Side-chain swaps in a minibinder against a SpoIIAA-like protein

The target is a SpoIIAA-like protein from Eubacteriales, possibly one domain of a longer chain.

Target sequence: MMISHPKGTYTINYNAKERMVYVTPIGLWTNEDFEEYHNQFMEIIGPIICKEPWVIIYDIRKYQFYEPGNLSEEHLDWQAENNLKYRAIITDSDQAKKCLGGISSSKVPQQIFINEDEAIAWLKSKGF

Starting binder, 79 residues: SNEIIGGIKEDEIRKDAEELADLIKAGKATKEDYKRISEKYKNEDALNAFLRFVIARMASMLSFILQIILAQNILRKMQ

The predicted pose of the binder on its target:
Amino acid sequence: MMISHPKGTYTINYNAKERMVYVTPIGLWTNEDFEEYHNQFMEIIGPIICKEPWVIIYDIRKYQFYEPGNLSEEHLDWQAENNLKYRAIITDSDQAKKCLGGISSSKVPQQIFINEDEAIAWLKSKGF
Amino acid sequence: SNEIIGGIKEDEIRKDAEELADLIKAGKATKEDYKRISEKYKNEDALNAFLRFVIARMASMLSFILQIILAQNILRKMQ
Repeated sequence: MMISHPKGTYTINYNAKERMVYVTPIGLWTNEDFEEYHNQFMEIIGPIICKEPWVIIYDIRKYQFYEPGNLSEEHLDWQAENNLKYRAIITDSDQAKKCLGGISSSKVPQQIFINEDEAIAWLKSKGF
Repeated sequence: SNEIIGGIKEDEIRKDAEELADLIKAGKATKEDYKRISEKYKNEDALNAFLRFVIARMASMLSFILQIILAQNILRKMQ
């Protein structure tokens, strides 16, 4: 199942067989863009995915958002409290990975990858 | 003490990072600002320290994914 914003600011693809959500944000977001993403995620994906363990991939290679608000923390807290087990983040920036690499100390283990194949392989190694 | 990282004093790296972070928050960072950083921070260790200081200045409330997004954005603008 795929959800796309009419203006092309994101896609959300859900793989029910593997319980994997693939989010591709695009371009420069405002707080309103994040709020819209959050509401669609919570209204459409949340009811389907939250009952059983699931994983998420954020492909940020086309994303430029950097103006956070409190809603981003609430969104990630909801994921952790609702059966999210792993978060993979795809960047094409070797330097950002080197600077911030490693699994963050958080409620949900997270890791940075340079490509989709490595991210998917990691999640499969965790049983997804 | 003021450690030298990649040929640049740590206090200088921190000052540069805080200046860029403040310009970004004000919406006033220019191509010339990023060019100055790109030309000065060619050493990988100095660049890593610079990015960490920018993130620390901006990111007291940023999630890990947003820290990565910020670093990615800054690095792209330095090119």

The site on the target combines nonpolar strand residues (Y58, I89, I112), a helical stretch from Q95 to L100, and a loop running from I60 through P68. Binder helix 3 lies against the helical stretch, while binder helix 4 reaches across strands, helix and loop. All structures and binding outcomes here are computed, and none is measured. Each step is compared with the working design, the best variant up to that point.

1. According to the prediction, the I69->V variant binds better than the starting design. On binder helix 4, I69 rests against target I60 and Y63. Valine, one carbon smaller, keeps both and adds target Q64 and F65, while binder A71 meets target A96 and some other contacts lapse. The smaller side chain may let the helix settle closer to the target loop. V69 is carried forward.

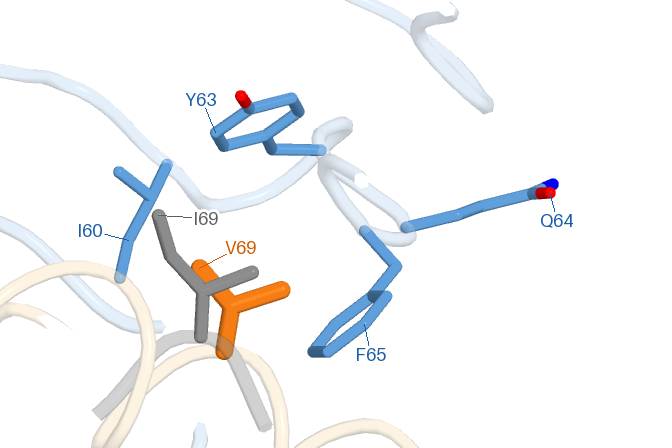
I69->V beside target I60, Y63, Q64 and F65, with the old side chain gray, the new one orange and target residues blue. Throughout, dashed lines are the polar contacts of just the one model drawn; only those that persist from model to model count as bonds in the text.

2. What R52->W does to predicted binding is reduce it. R52, on binder helix 3, hydrogen-bonds to the backbone of target C99. Tryptophan gives up that bond to lie against target L100 and I103, and the added nonpolar contact apparently does not cover the loss. The working design keeps R52.

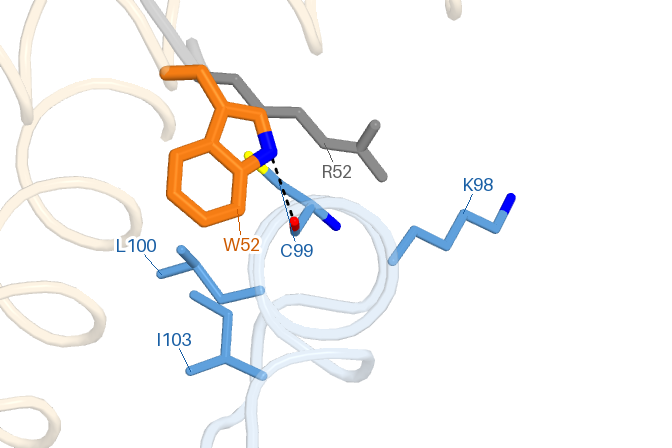
R52->W with target K98, C99, L100 and I103.

3. The model says I68->E greatly weakens the interface. I68, on binder helix 4, sits among target I60, I89, L100 and I112. The glutamate variant cannot be placed reliably on the target, probably because burying a carboxylate among these hydrocarbon side chains strips it of water without offering a partner. The swap is dropped.

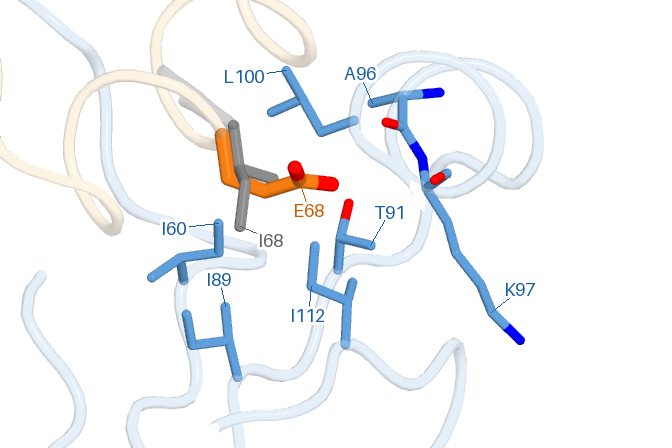
I68->E amid target I60, I89, T91, L100 and I112.

4. The binder takes the swap I55->Y, and the predicted outcome is a steep decline in binding. I55, on binder helix 3, leans on target L100. With tyrosine the model finds no dependable arrangement of the complex, so there are no new contacts to read. The long ring may simply not fit. I55 stays.

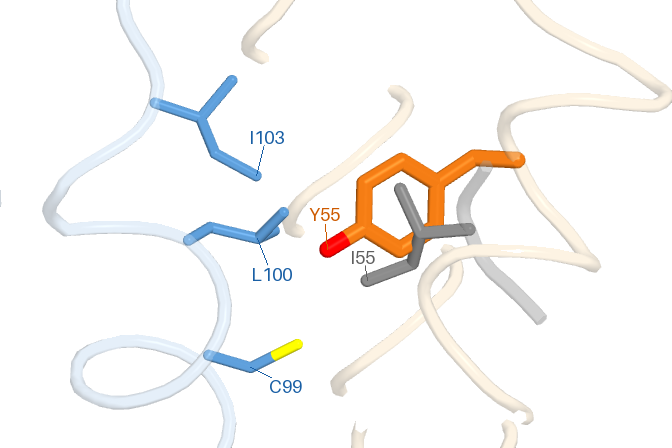
I55->Y near target C99, L100 and I103.

5. The I68->V variant is predicted to engage the target more strongly than the working design does. Valine retains target I60, I89, L100 and I112 and also reaches T91. Elsewhere, binder L51 meets target C99 and binder M58 meets target F65. A compact, branched, nonpolar residue seems to seat better in this pocket. V68 joins V69 in the working design.

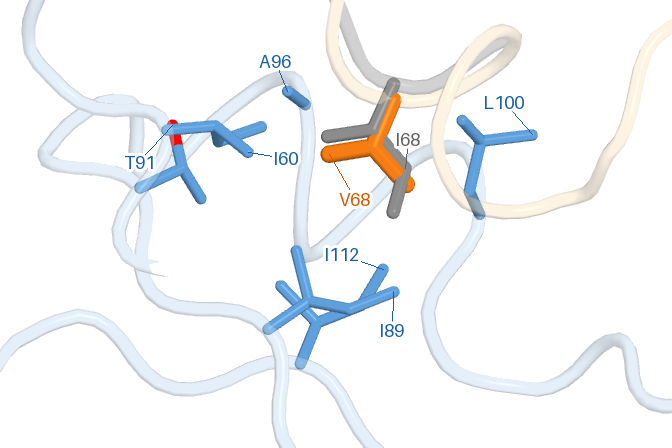
I68->V with target I60, I89, T91, L100 and I112.

6. According to the prediction, the V69->I variant binds worse than the working design. The restored isoleucine still touches target I60 and Y63 but exchanges Q64 for F65, and binder M58 and L62 lose their hold on target F65. As in step 1, the extra carbon appears to disturb the fit along this loop. V69 is retained.

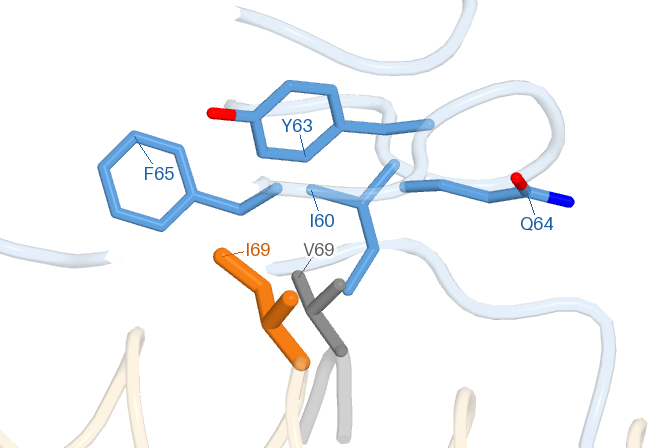
V69->I beside target I60, Y63, Q64 and F65.

7. What R52->W does to modelled binding, now with V68 present, is reduce it sharply. Binder R52 again starts with a hydrogen bond to the backbone of target C99, and this time the tryptophan variant has no trustworthy placement. Together with step 2, this suggests that a flexible hydrogen-bond donor suits the spot better than a broad, rigid ring. R52 stays.

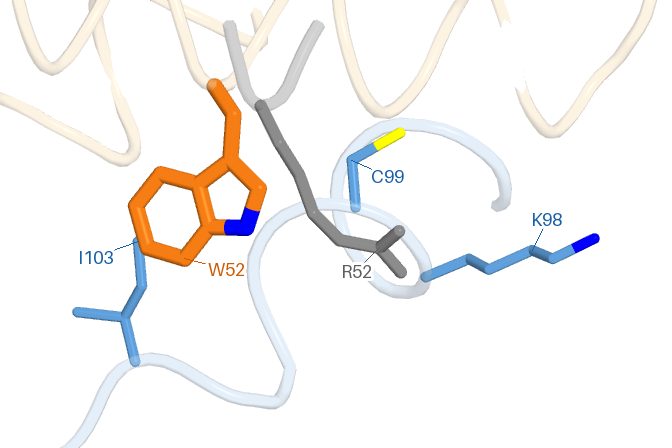
R52->W near target K98, C99 and I103.

8. The model says L66->R with R76->I, both on binder helix 4, greatly weakens the interface. L66 touches target P68; arginine keeps that contact, adds target F65, and hydrogen-bonds to target S72 and the E67 backbone. Binder R76 has a salt bridge to target D92 and a hydrogen bond to the target R61 backbone, whereas isoleucine finds no lasting partner. Losing those polar links may outweigh the gains, though the swaps are not tested apart. Neither is kept.

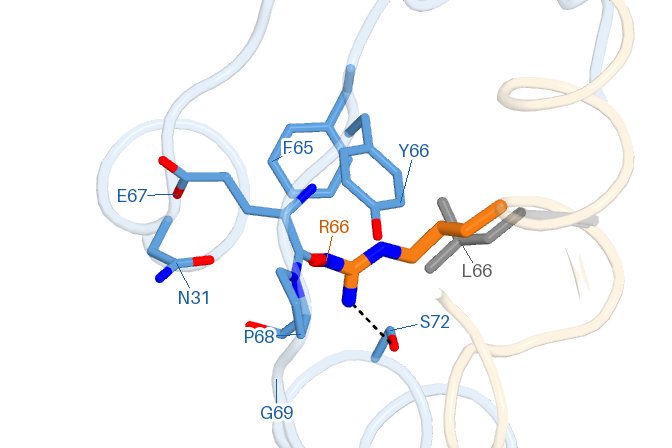
L66->R with target F65, E67, P68 and S72.

9. Two swaps are made on binder helix 4, L70->W and L75->K, and the computed outcome is a large decline in binding. Beforehand, L70 lies against target F65, and L75 against target Q95 and A96. Afterwards the model cannot settle on a bound position. Added bulk at one site, added charge at the other, or both could be responsible. Both leucines remain.

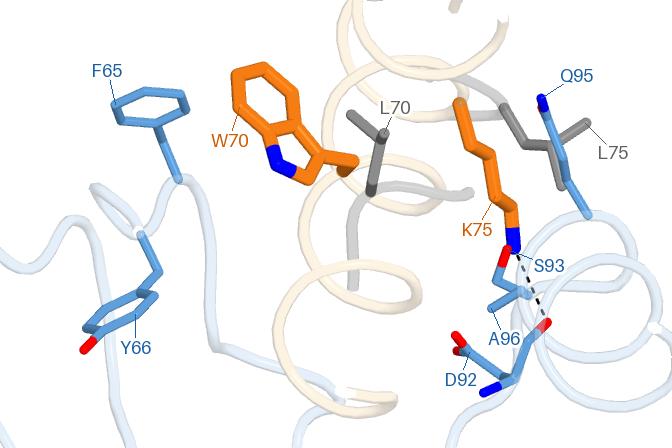
L70->W and L75->K with target F65, Y66, D92, Q95 and A96.

10. The V68->L variant is expected to engage the target less strongly than the working design does. Leucine keeps target I60, I89, L100 and I112 but contacts A96 in place of T91, and binder A71 parts from target A96. Valine now outranks both leucine and isoleucine, which points to limited room in the pocket. V68 stays.

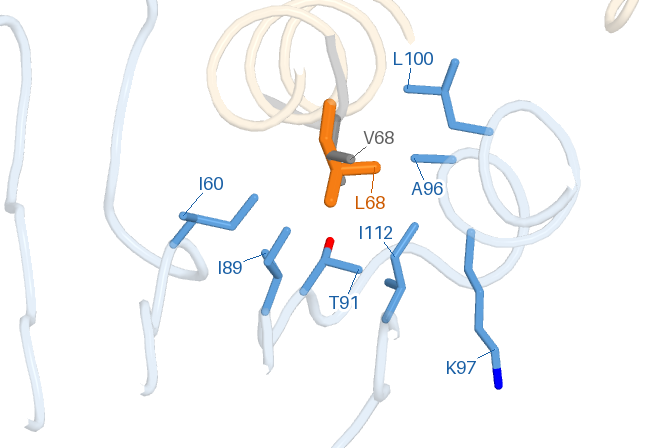
V68->L amid target I60, I89, T91, A96, L100 and I112.

11. According to the prediction, the E44->M variant binds about as well as the working design. E44, on binder helix 3, forms a salt bridge with target K98; methionine instead rests against target Q95. The bridge may be worth little, as is common where water competes for the charges. The working design keeps E44.

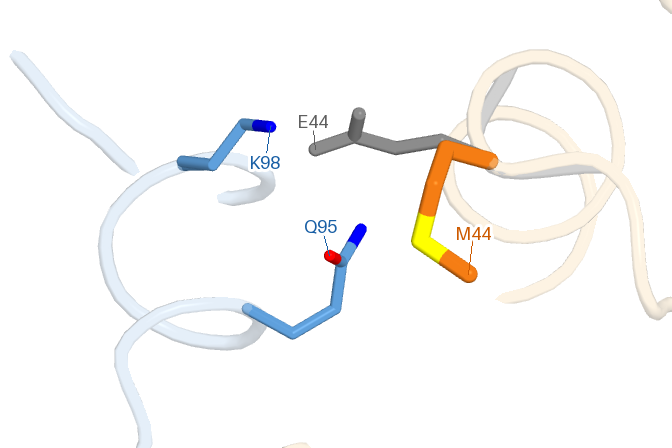
E44->M beside target Q95 and K98.

12. What L75->P does to predicted binding is cut it severely. Binder L75 covers target Q95 and A96, and the proline variant yields no credible complex. Proline lacks the backbone NH that helical hydrogen bonding needs, so it may distort the end of helix 4 as well as remove the leucine's packing. The swap is set aside.

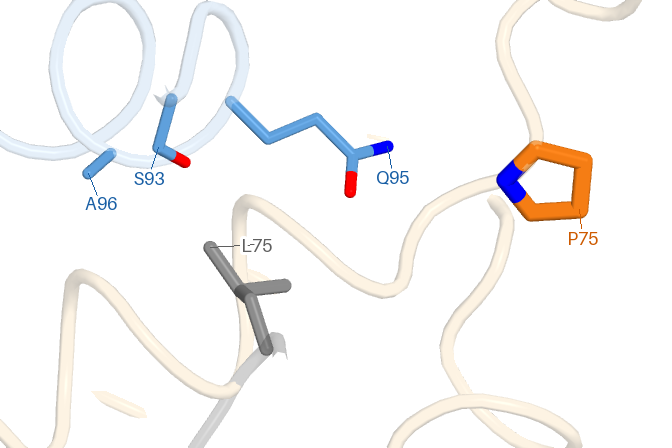
L75->P, laid onto the earlier design's pose, with target S93, Q95 and A96.

13. The model says S63->F with I65->W weakens the interface by a wide margin. S63, in the binder loop before helix 4, only grazes target L76, while phenylalanine presses on target S72 and L76. I65, on binder helix 4, fits against target Y58, L76, R87 and I89; tryptophan keeps Y58 and I89 and gains Y63 but loses the rest. The rings may crowd this region, although neither can be blamed alone. Both swaps are dropped.

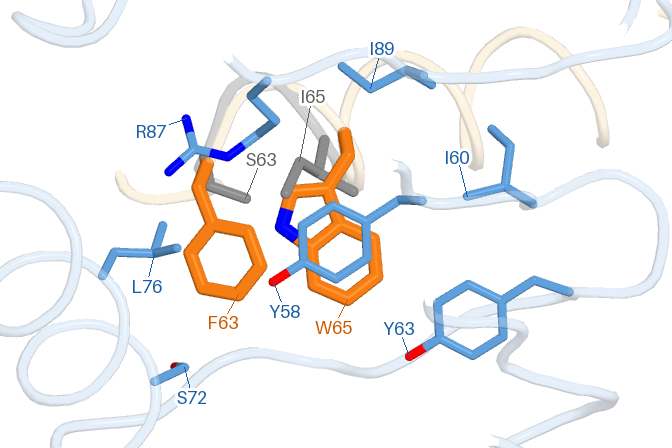
S63->F and I65->W with target Y58, Y63, S72, L76, R87 and I89.

14. The swap E44->A is made, and the predicted outcome is essentially no change in binding. Alanine cannot pair with target K98 and only brushes target Q95. Since methionine in step 11 is also neutral, the salt bridge looks dispensable even without much replacement packing. The working design is unchanged.

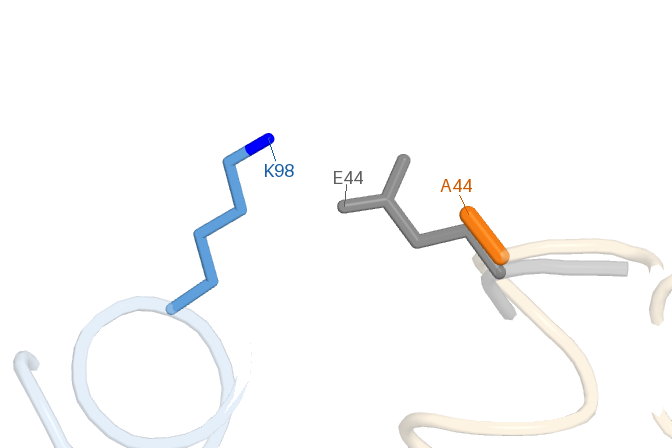
E44->A beside target K98.

15. The L47->F variant is predicted to engage the target far less strongly than the working design does. At this position on binder helix 3, leucine and phenylalanine both contact target Q95. Binder R52 gains packing against target C99, and binder M58 loses target F65. These modest shifts do not explain so large a drop. L47 stays.

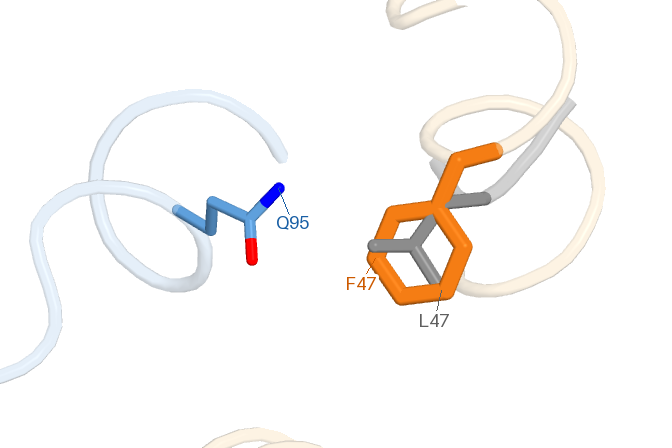
L47->F beside target Q95.

16. According to the prediction, the variant with N48->I and F64->H binds better than the working design. On binder helix 3, N48 touches target C99, and isoleucine spans both C99 and Q95. On binder helix 4, F64 contacts target I89, L100, Q110 and I112; histidine lies against target I103 and Q110 and hydrogen-bonds to Q110. Binder R52 also gains a bond to the target K98 backbone. Nonpolar packing and new hydrogen bonds could each help, and their shares cannot be separated. Both swaps enter the working design.

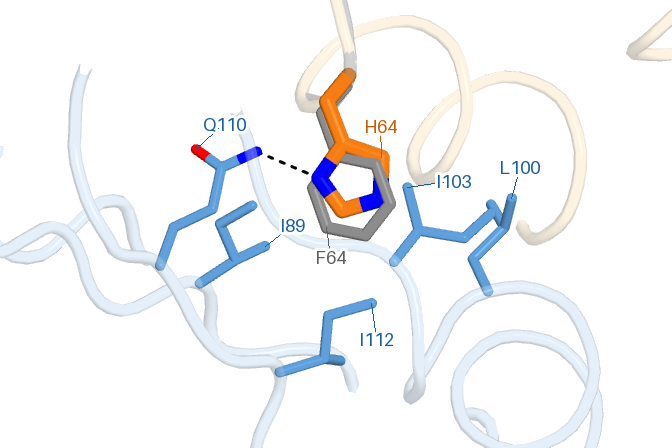
F64->H with target I89, L100, I103, Q110 and I112.

17. What I65->F with L66->Q does to computed binding is reduce it heavily. At binder position 65, phenylalanine keeps target Y58 and I89 but trades L76 and R87 for I60 and Y63. Binder L66 only skims target Y63, F65 and S72, while glutamine hydrogen-bonds to S72. Binder V68 loses target T91. As in step 13, a ring at position 65 may fit poorly, but a second swap again clouds the reading. Neither is kept.

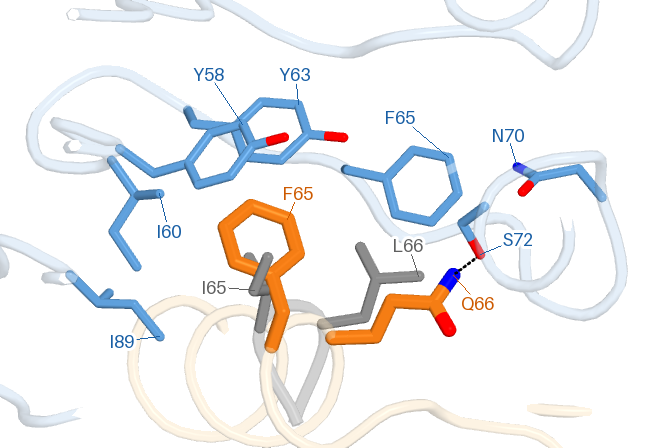
I65->F and L66->Q with target Y58, I60, Y63, F65, S72 and I89.

18. The model says L75->K weakens the interface. Binder L75 contacts target Q95 and A96, whereas lysine holds only Q95. Farther off, binder I48, I55 and I65 lose target C99, L100 and I89, respectively. A charged, flexible chain seems to cover this patch less well than leucine. The decline is smaller than in step 9, though the surrounding design differs. L75 is retained.

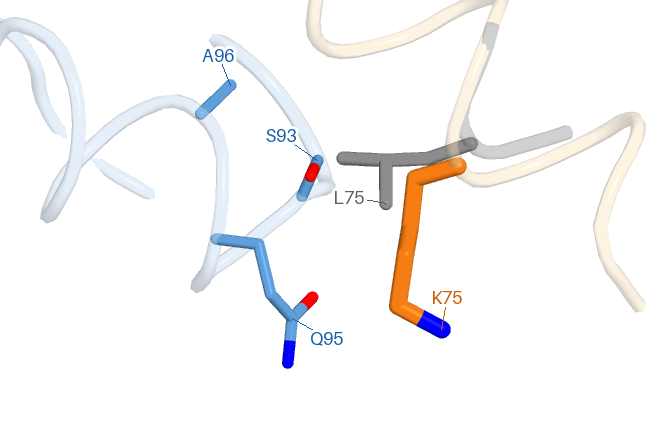
L75->K near target S93, Q95 and A96.

The best design overall is the one from step 16. It carries N48->I, F64->H, I68->V and I69->V, has a confidently modelled interface, and is predicted to bind far better than the start.

Final sequence: SNEIIGGIKEDEIRKDAEELADLIKAGKATKEDYKRISEKYKNEDALIAFLRFVIARMASMLSHILQVVLAQNILRKMQ

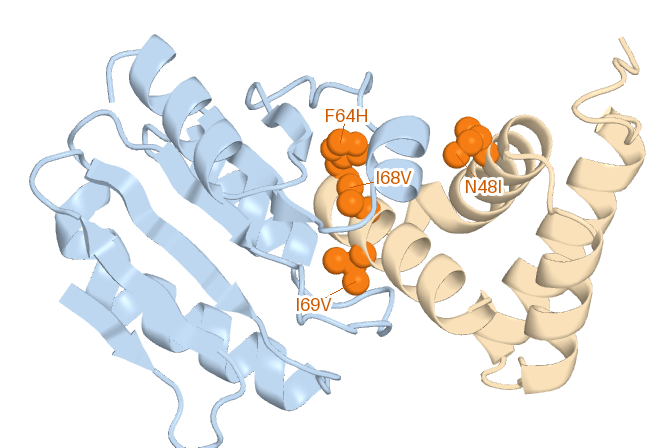
The whole final complex, with the target pale blue, the binder pale orange and side chains that differ from the start as orange spheres.

The predictions favor a binder whose helix 4 presents compact nonpolar side chains. Valine is the best residue tried at binder position 68, in the pocket of target I60, I89, T91, L100 and I112, and at position 69, against the target loop. Aliphatic binder residues I55, I65 and L75 extend the packing, and L47 is preferred to phenylalanine. Binder I48 and H64 are favored as a pair.

Around this core, the favored model keeps polar links from binder R52 to the target K98 and C99 backbone, from binder H64 to target Q110, and from binder R76 to target D92 and the R61 backbone. Binder Q72 bonds to target T91 and the I60 and Y63 backbone, although it is never varied. Binder position 44 tolerates losing its charge.

The predictions argue against glutamate or larger aliphatic residues at binder position 68, aromatic rings at 47, 52 and 55, and lysine or proline at 75. Rings at 65 and removal of R76 also look unfavorable, on the weaker evidence of paired swaps.